Scientist: What are we starting from?

Colleague: The target is a DUF3572 domain-containing protein from Pseudomonadota, and the binder is a nanobody. Both chains are numbered sequentially from their first residue, so the binder's numbers don't follow an antibody scheme.
Target sequence: MRDRDSNEDAEALALRALVWTLVEPDRAMRLLSVTGLEPHDLRARASDPTVLSAALGFLENHEPDLIACAESLGVKPEALVRAHAKLDQGEFEA
Starting nanobody: DVQLVESGGGLVQPGGSLRLSCAASESIGSIQLLAWYRQGPGEQRELVAVIANEATANYADSVKGRFTISRDNAKNMVYLLMSNLRPEDTAVYYCNRILGGPWGQGTQVTVSS

Computed backbone of the complex, before any changes:
């Protein structure tokens, strides 16, 4: 954990969750299908809060994946839910 | 438009180690997600490891704990350190952007006793 309680923590956690999702091919395909994201969105905009929020939303709606992701990342599932809520607020748009 | 050239493959005994390199033709600092894939004989290409710009990485279950992906943006390089190699790791290995194409020639890794 790099920082304590900051928006960078939500974005960093979300990116870790996205990377976890993309490694398993069936899960990655479900992400694209459910979110409407395209491969170029992931390649160019993975750090974009809208892409990160979409990835967390996908996990939140698929409880087994949410739990598995949280375990892999060493966090509780509610940390992913809180990160999603934080990115969804849009307060960090420049 | 970025060209990625893989190298470092070879023949290795089970339990051995190998480090693959991927040289980019231009800066990779703007590429958020880079990955290693592999394709074994008669198999579909599969993602092996992915790494983000800030070094966050993840791995396919089949290689977790044995492989390490890294990147050096200053040198425009991506690496895959492979340890405790097994015959089922035999494949042509490719580096690319996540879910990317076109593919390079790859580098052959053969694990054989």
């Amino acid at each position: 954990m790099r920082d304590r309680d900051s928006n960078e923590d939500a974005e960093a956690l979300a990116l870790r969750a996205l990377v976890w999702t993309l490694v398993e091919p069936d899960r990655a395909m479900r992400l694209l299908s459910v979110t409407g994201l395209e491969p170029h969105d992931l390649r160019a905009r993975a750090s974009d809060p809208t892409v990160l929020s979409a990835a967390l939303g996908f996990l939140e709606n698929h409880e087994p994946d949410l739990i598995a992701c949280a375990e892999s990342l060493g966090v509780k599932p509610e940390a992913l839910v809180r990160a999603h809520a934080k990115l969804d607020q849009g307060e960090f748009e420049a | 438009d970025v060209q990625l050239v893989e190298s470092g493959g070879g023949l290795v005994q089970p339990g051995g180690s190998l480090r693959l390199s991927c040289a980019a033709s231009e800066s990779i600092g703007s590429i958020q997600l880079l990955a290693w894939y592999r394709q074994g004989p008669g198999e579909q290409r599969e993602l092996v490891a992915v790494i983000a710009n800030e070094a966050t990485a993840n791995y396919a279950d089949s290689v977790k704990g044995r492989f390490t992906i890294s990147r050096d943006n200053a040198k425009n390089m991506v690496y895959l350190l492979m340890s405790n190699l097994r015959p089922e790791d035999t494949a042509v290995y490719y580096c690319n952007r996540i879910l990317g194409g076109p593919w390079g020639q790859g580098t052959q890794v053969t694990v054989s006793s």

Scientist: How does the nanobody sit on it?

Colleague: In the model, it covers a largely greasy, helical surface with arginines around it. From CDR1, Leu33 rests on the target's Leu42 and Ala46, and Gln32 also meets Ala46. From CDR2, Val50 and Thr56 lie against the target's Val19, Ala52 and Glu54 against Leu15, and Asn58 against Val19, Trp20 and Val23. Thr56 touches Arg16 too, while framework Leu47 covers Val23. From CDR3, Ile98 meets the target's Leu22, Leu42 and Arg43, Leu99 meets Leu32 and Pro39, and both make backbone hydrogen bonds to Arg43. Arg97 lies against that same Arg43, like charge beside like charge.

Scientist: How firm is all this?

Colleague: The structures and the effects of every swap are computed, not measured; nobody has checked any of them at the bench, and whether any of these designs binds is unknown.

Scientist: The first step pairs Tyr59Arg in CDR2 with Gly100Arg in CDR3. Tyr59 only grazes the target's Val23, and Gly100 only grazes Arg43. What happens?

Colleague: The pair is expected to hurt badly, so the starting design remains the parent. The model finds no binding arrangement it trusts, so there are no new contacts to read. Two added positive charges probably suit a surface already rich in arginine poorly, but the pair can't be split into separate effects.

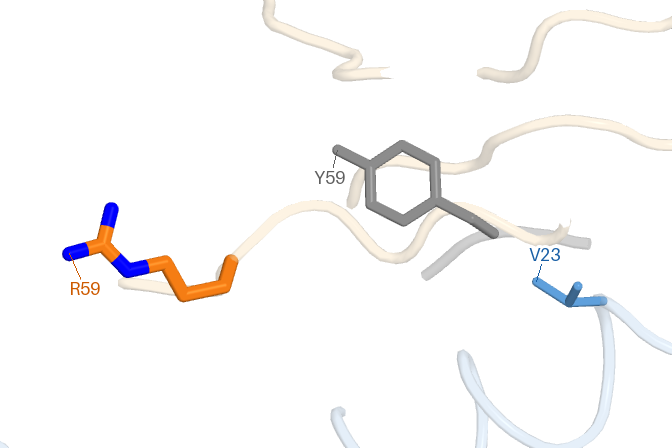
Close-up of Tyr59Arg laid onto the earlier design's pose, near the target's Val23, with the old side chain gray, the new one orange and the target residue blue. These views use one predicted model apiece and draw its polar contacts as dashes; only those that persist from model to model count as bonds in the text.

Scientist: Next is Val50Thr, in CDR2. Val50 sits against the target's Val19. Does threonine do as well there?

Colleague: It is expected to hurt badly, and the parent is unchanged. Again the model can't place the complex with confidence. The two side chains are similar in size, so the likely problem is threonine's polar hydroxyl facing a greasy valine.

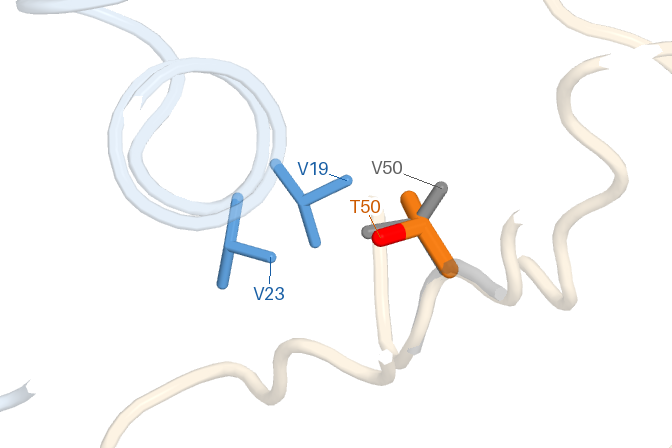
Close-up of Val50Thr laid onto the earlier design's pose, with the target's Val19 and Val23.

Scientist: Then Leu33Gly in CDR1, where the leucine covers the target's Leu42 and Ala46?

Colleague: This swap is expected to hurt, and the parent stays. No reliable pose comes out. Glycine has no side chain, so the greasy cover over Leu42 and Ala46 would presumably be missing.

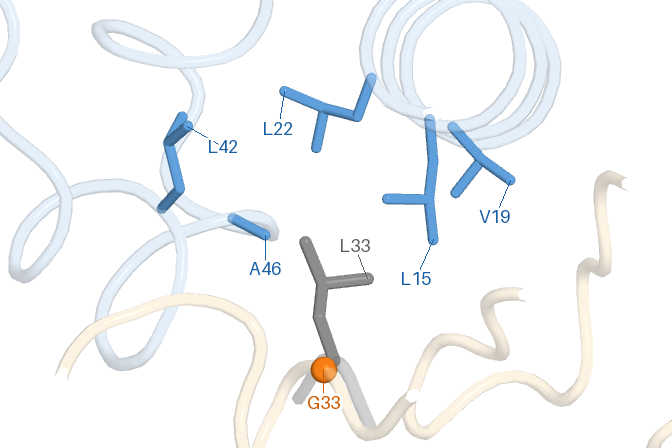
Close-up of Leu33Gly laid onto the earlier design's pose, with the target's Leu15, Val19, Leu22, Leu42 and Ala46.

Scientist: The next step keeps some bulk at that position with Leu33Gln. The old contacts are the same, Leu42 and Ala46. How does it fare?

Colleague: It, too, is expected to hurt, so the parent holds. The model is unsure of the pose here as well. Glutamine has length, but its polar end is probably a poor match for greasy neighbours.

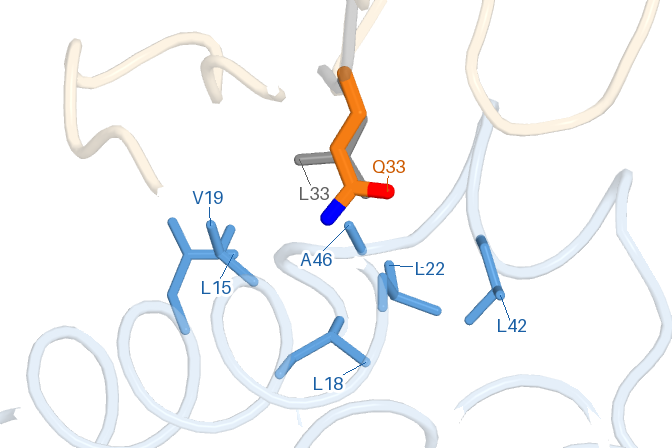
Close-up of Leu33Gln laid onto the earlier design's pose, with the target's Leu15, Leu18, Val19, Leu22, Leu42 and Ala46.

Scientist: One residue earlier, Gln32Asn. Gln32 rests on the target's Ala46. Does a shorter amide matter?

Colleague: Apparently so: the swap is expected to hurt, and the parent stays as it was. There is no trustworthy pose to inspect. Since the chemistry is the same and only the length differs, asparagine's shorter reach is the likeliest reason.

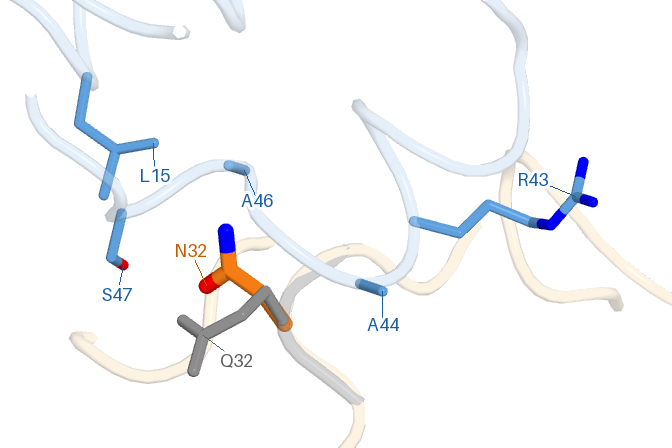
Close-up of Gln32Asn laid onto the earlier design's pose, with the target's Leu15, Arg43, Ala44, Ala46 and Ser47.

Scientist: Now a CDR2 pair, Thr56Val with Ala57Thr. Thr56 lies against the target's Arg16 and Val19, while Ala57 just brushes Val19.

Colleague: Together they are expected to help a great deal, and the design carrying both becomes the parent. Val56 keeps Arg16 and Val19 and adds Leu15; Thr57 still only brushes Val19. A greasier side chain at 56 fits the extra contact with Leu15, though the two swaps were never separated, so neither can take the credit alone.

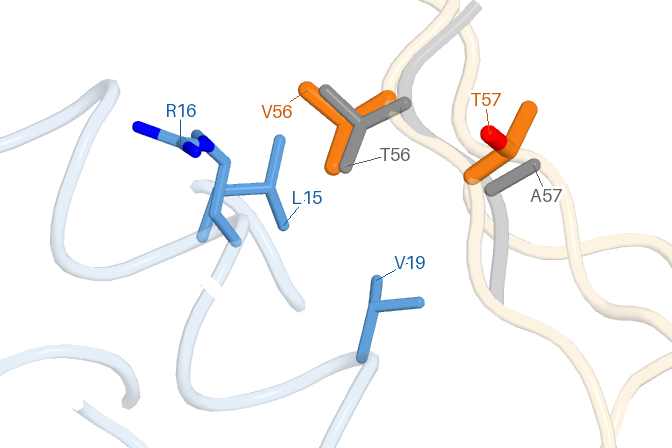
Close-up of Thr56Val and Ala57Thr, with the target's Leu15, Arg16 and Val19.

Scientist: On that new parent, Ser30Thr comes with Leu33Phe, both in CDR1. Ser30 has a marginal contact with the target's Arg43, and Leu33 still covers Leu42 and Ala46. Is a larger, aromatic residue welcome at 33?

Colleague: The pair is expected to hurt, so it is dropped. Phe33 reaches the target's Leu15, Leu18, Val19 and Leu22 and keeps Ala46, but gives up Leu42. Thr30 has no steady contact. Elsewhere, Val50 gains Val23, but Gln32 loses a backbone-to-backbone hydrogen bond with Arg43, Arg97 no longer touches Arg43, and Ile98 comes off Leu22. Phenylalanine's bulk may disturb its neighbours, although the two swaps came together.

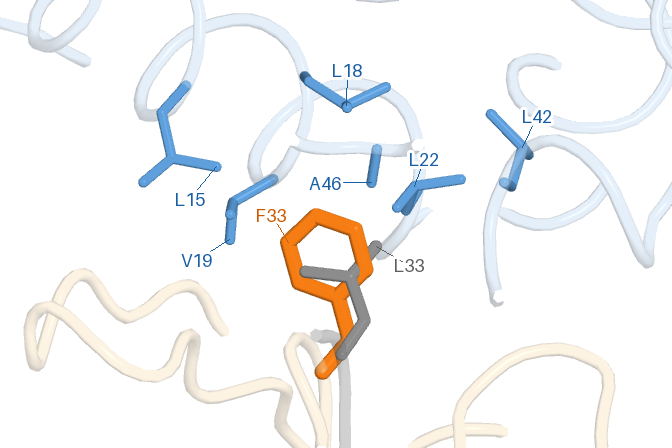
Close-up of Leu33Phe, with the target's Leu15, Leu18, Val19, Leu22, Leu42 and Ala46.

Scientist: What about Leu33Met, a slimmer greasy residue in place of the leucine on Leu42 and Ala46?

Colleague: Methionine is expected to hurt, and the parent is kept. Yet Met33 holds both old contacts and adds the target's Val19 and Leu22. The side chain of Gln32 also gains a hydrogen bond to Ala46's backbone, and Asn53 gains one to Ser47. The contacts don't explain the loss.

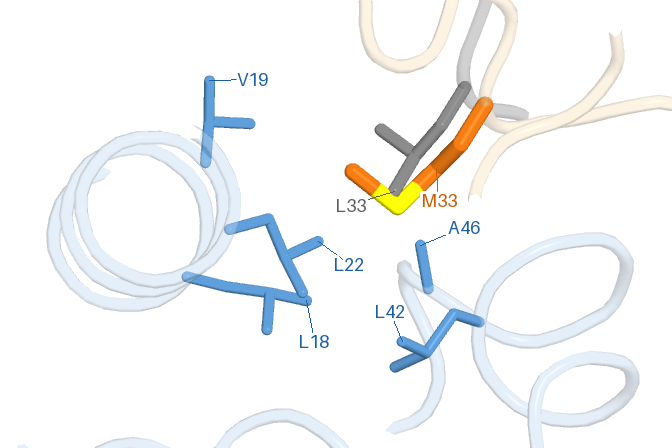
Close-up of Leu33Met, with the target's Leu18, Val19, Leu22, Leu42 and Ala46.

Scientist: Back to CDR2 for Tyr59Phe. The tyrosine grazes the target's Val23. What does removing its hydroxyl do?

Colleague: The swap is expected to help, so Phe59 joins Val56 and Thr57 in the parent. Phe59 itself still only grazes Val23. Around it, Gln32's side chain gains a hydrogen bond to the backbone of Ala46, and Val50 now also covers Val23. Losing a polar group probably suits this greasy edge.

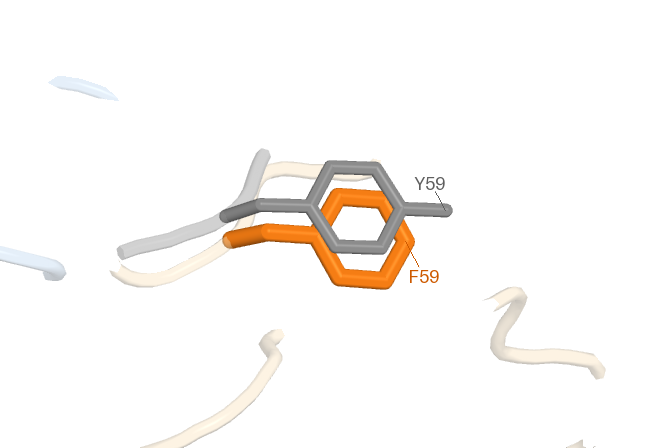
Close-up of Tyr59Phe, with no target residue close enough to be drawn.

Scientist: With the parent changed, Leu33Met is tried again. The leucine's contacts are still Leu42 and Ala46. Same answer?

Colleague: Same direction, but larger: it is expected to hurt badly, and the parent stands. Met33 again touches the target's Val19 and Leu22 as well as Leu42 and Ala46, and Asn53 again bonds to Ser47. This time Ile98 loses Leu42, which may be part of the cost, but the contacts don't account for a drop this large.

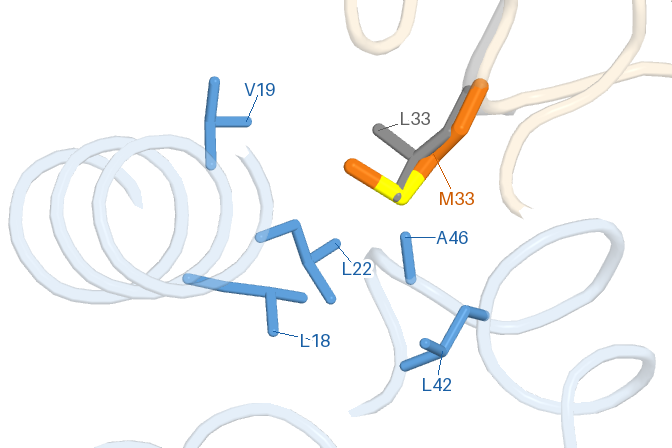
Close-up of Leu33Met in the newer parent, with the target's Leu18, Val19, Leu22, Leu42 and Ala46.

Scientist: In CDR3, the next step joins Ile98Val with Leu99Ile. In this parent, Ile98 covers the target's Leu42 and Arg43, Leu99 covers Pro39, and both hold backbone hydrogen bonds to Arg43.

Colleague: The pair is expected to hurt badly and isn't carried forward. Both backbone bonds survive. Val98 touches Leu22 but loses its packing on Leu42 and Arg43, whereas Ile99 keeps Pro39 and adds Leu22, Met29 and Leu32. Val50 also loses Val23. The smaller residue at 98 perhaps fills its space less well, but the swaps can't be told apart.

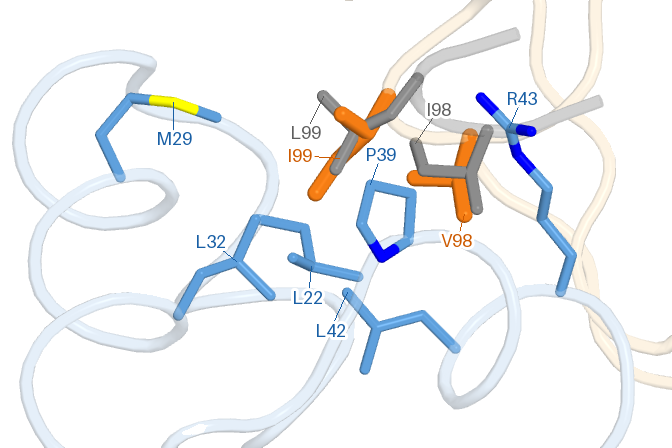
Close-up of Ile98Val and Leu99Ile, with the target's Leu22, Met29, Leu32, Pro39, Leu42 and Arg43.

Scientist: Does position 59 need a ring? Phe59Ile keeps it greasy without one, and the phenylalanine only grazes Val23.

Colleague: The isoleucine is expected to hurt badly, so Phe59 stays in the parent. Ile59 grazes Val23 just as before, and no other contact changes. An aromatic side chain seems to be preferred here, for a reason the contacts don't show.

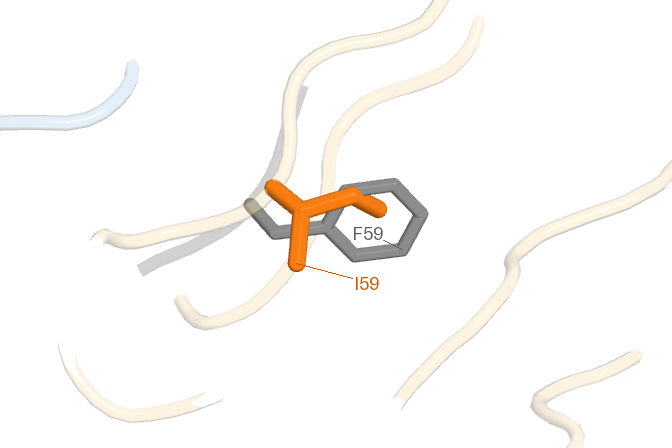
Close-up of Phe59Ile, with no target residue close enough to be drawn.

Scientist: Next, Asn58Ser in CDR2 with Arg97Ser in CDR3. Asn58 packs against the target's Val19 and Val23, and Arg97 lies on the like-charged Arg43. Does removing that charge bring relief?

Colleague: Not in this combination: the pair is expected to hurt, and the parent is unchanged. Ser58 keeps Val19 and Val23, Ser97 still touches Arg43 without the like charge, and Leu99 gains Met29. The contacts offer no clear reason, and either swap could be responsible.

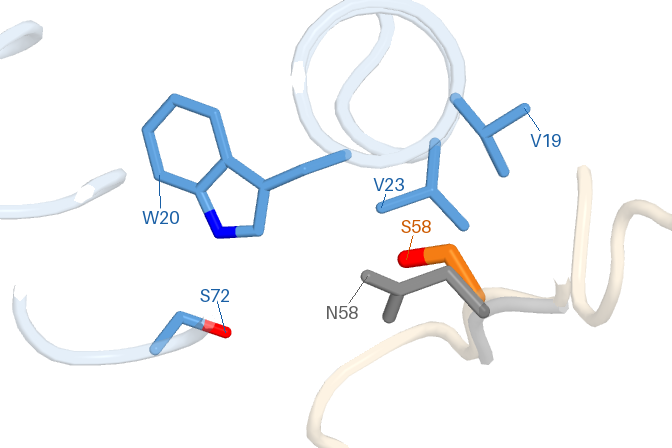
Close-up of Asn58Ser, with the target's Val19, Trp20, Val23 and Ser72.

Scientist: A subtler one: Ile31Leu in CDR1, where the isoleucine has only a passing contact with the target's Arg43.

Colleague: It is expected to neither help nor hurt noticeably, and the parent is kept. Leu31 has no steady contact with the target, and Gln32's side chain loses a hydrogen bond to Ala44's backbone. Two greasy residues of equal size at the margin would plausibly behave alike.

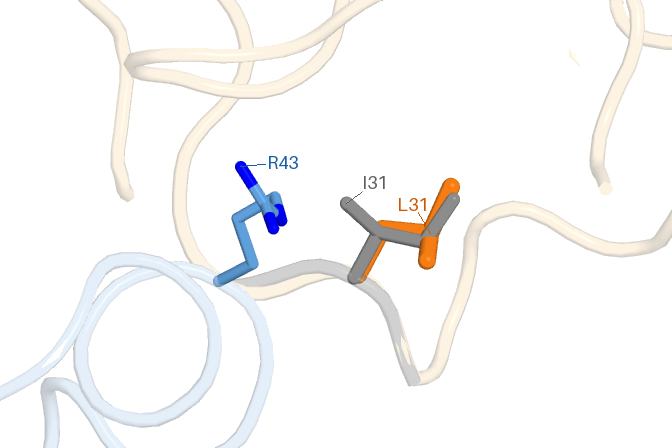
Close-up of Ile31Leu, with the target's Arg43.

Scientist: Then Ile98Tyr in CDR3. The isoleucine covers the target's Leu42 and Arg43 and has its backbone bond to Arg43. Is there room for a large aromatic residue?

Colleague: There seems to be, since the swap is expected to help. Tyr98 enters the parent beside Val56, Thr57 and Phe59. It packs on Leu22 and Leu42, its side chain hydrogen-bonds to Leu22's backbone, and the backbone bond to Arg43 remains. The likely benefit is a side chain that is both greasy and able to hydrogen-bond.

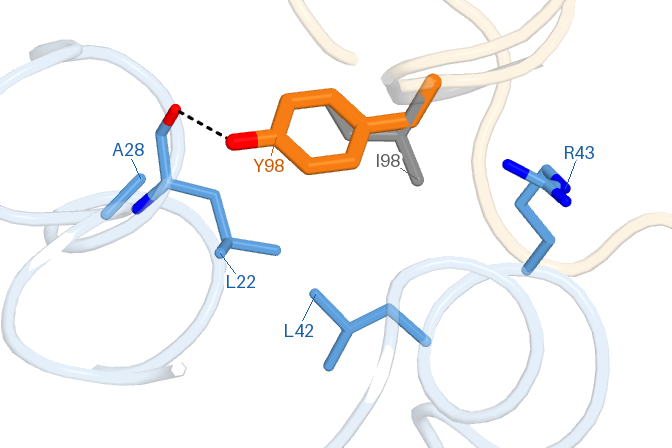
Close-up of Ile98Tyr, with the target's Leu22, Ala28, Leu42 and Arg43.

Scientist: The following step tests that residue with Tyr98Met. At stake are the packing on Leu22 and Leu42 and the bonds to Leu22 and Arg43.

Colleague: Methionine is expected to hurt badly, so Tyr98 stays. Met98 keeps only Leu22; the contact with Leu42 and both hydrogen bonds go. Methionine is greasy, but its side chain can't replace tyrosine's hydrogen bond.

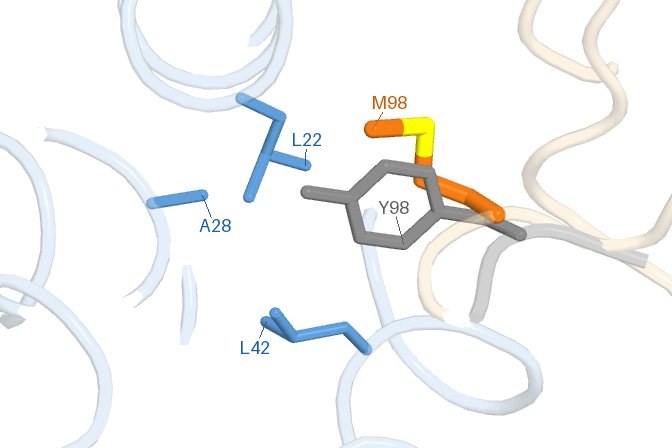
Close-up of Tyr98Met, with the target's Leu22, Ala28 and Leu42.

Scientist: Now Glu54Ser in CDR2 with Gly100Asp in CDR3. Glu54 packs on the target's Leu15, and Gly100 grazes Arg43.

Colleague: The pair is expected to make little difference either way, and the parent is retained. Ser54 has only a slight contact with Leu15, while Asp100 now packs on Arg43. A negative charge near that arginine is plausible chemistry, and it may offset the weaker contact at 54, but the separate effects are unknown.

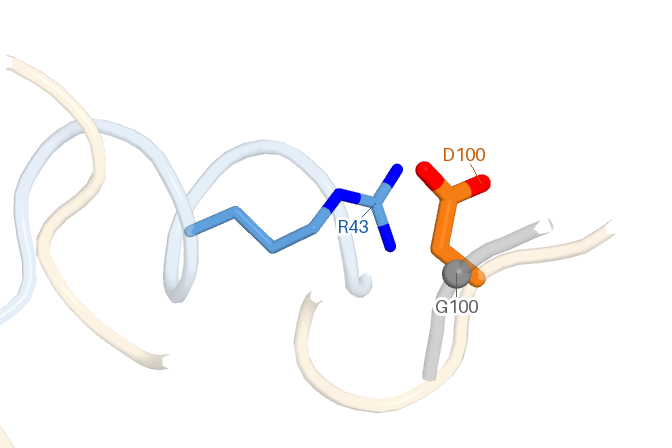
Close-up of Gly100Asp, with the target's Arg43.

Scientist: Leu33Gln returns on the current parent. The leucine still covers Leu42 and Ala46.

Colleague: Here it is expected to hurt badly, and the parent holds. This time there is a pose to read: Gln33 keeps Ala46 but loses Leu42. That fits a polar side chain being a poor substitute on a greasy patch.

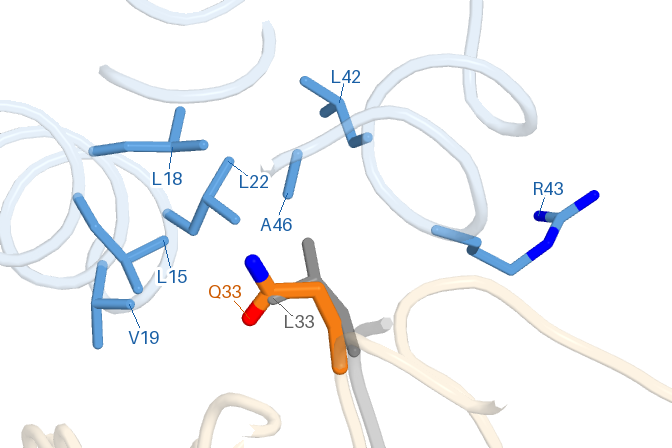
Close-up of Leu33Gln in the current parent, with the target's Leu15, Leu18, Val19, Leu22, Leu42, Arg43 and Ala46.

Scientist: And Tyr98Arg, which puts a long, charged residue where tyrosine packs on Leu22 and Leu42 and bonds to Leu22 and Arg43?

Colleague: That swap is expected to hurt badly, and it is set aside. Arg98 keeps the side-chain hydrogen bond to Leu22's backbone but loses the packing on Leu22 and Leu42 and the backbone bond to Arg43. Leu99 gains Leu42. A positive charge near Arg43 is probably unwelcome, and the hydrogen bond alone doesn't make up for it.

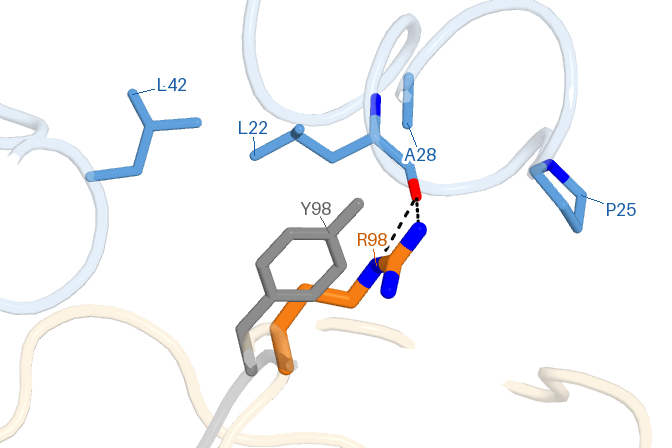
Close-up of Tyr98Arg, with the target's Leu22, Pro25, Ala28 and Leu42.

Scientist: So which design comes out best?

Colleague: The parent with Thr56Val, Ala57Thr, Tyr59Phe and Ile98Tyr. Its predicted interface is confident, and it is expected to be far better than the start.
Final nanobody: DVQLVESGGGLVQPGGSLRLSCAASESIGSIQLLAWYRQGPGEQRELVAVIANEAVTNFADSVKGRFTISRDNAKNMVYLLMSNLRPEDTAVYYCNRYLGGPWGQGTQVTVSS

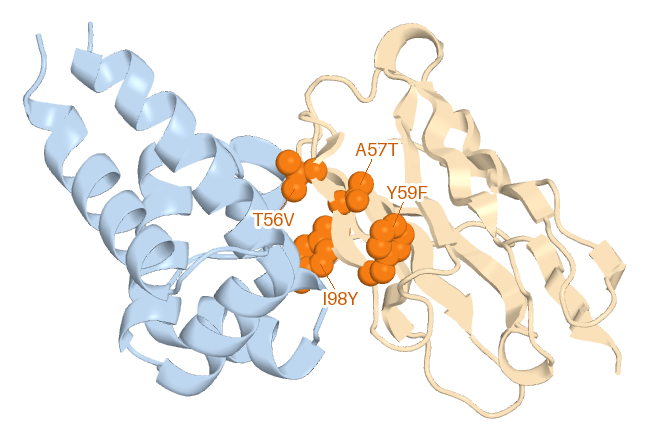
The whole final complex, with the target pale blue, the binder pale orange and the side chains that differ from the start as orange spheres.

Scientist: What does this target want from a binder, then?

Colleague: The predictions favor greasy side chains over the target's Leu15, Val19, Leu22, Val23 and Leu42. At binder position 33, they favor leucine: glycine, glutamine and methionine are all expected to hurt, as is phenylalanine in its pair. Position 50 favors valine over threonine. At 56, valine looks good, though it arrived with Thr57.

Scientist: And the aromatic positions?

Colleague: Position 59 favors phenylalanine over both tyrosine and isoleucine, despite its faint contact. Position 98 favors tyrosine, which packs and hydrogen-bonds at once; methionine and arginine each give up part of that, and isoleucine is also expected to be weaker. Position 32 favors glutamine over the shorter asparagine.

Scientist: What should be avoided?

Colleague: Polar residues on the greasy patch, and extra positive charge near the target's arginines. Arg98 supports the second point directly, while the arginines at 59 and 100 were only tried together. Arg97 is no simple exception to fix, because its serine swap came with one at 58. A negative charge at 100 looks tolerable, but it has not been isolated either.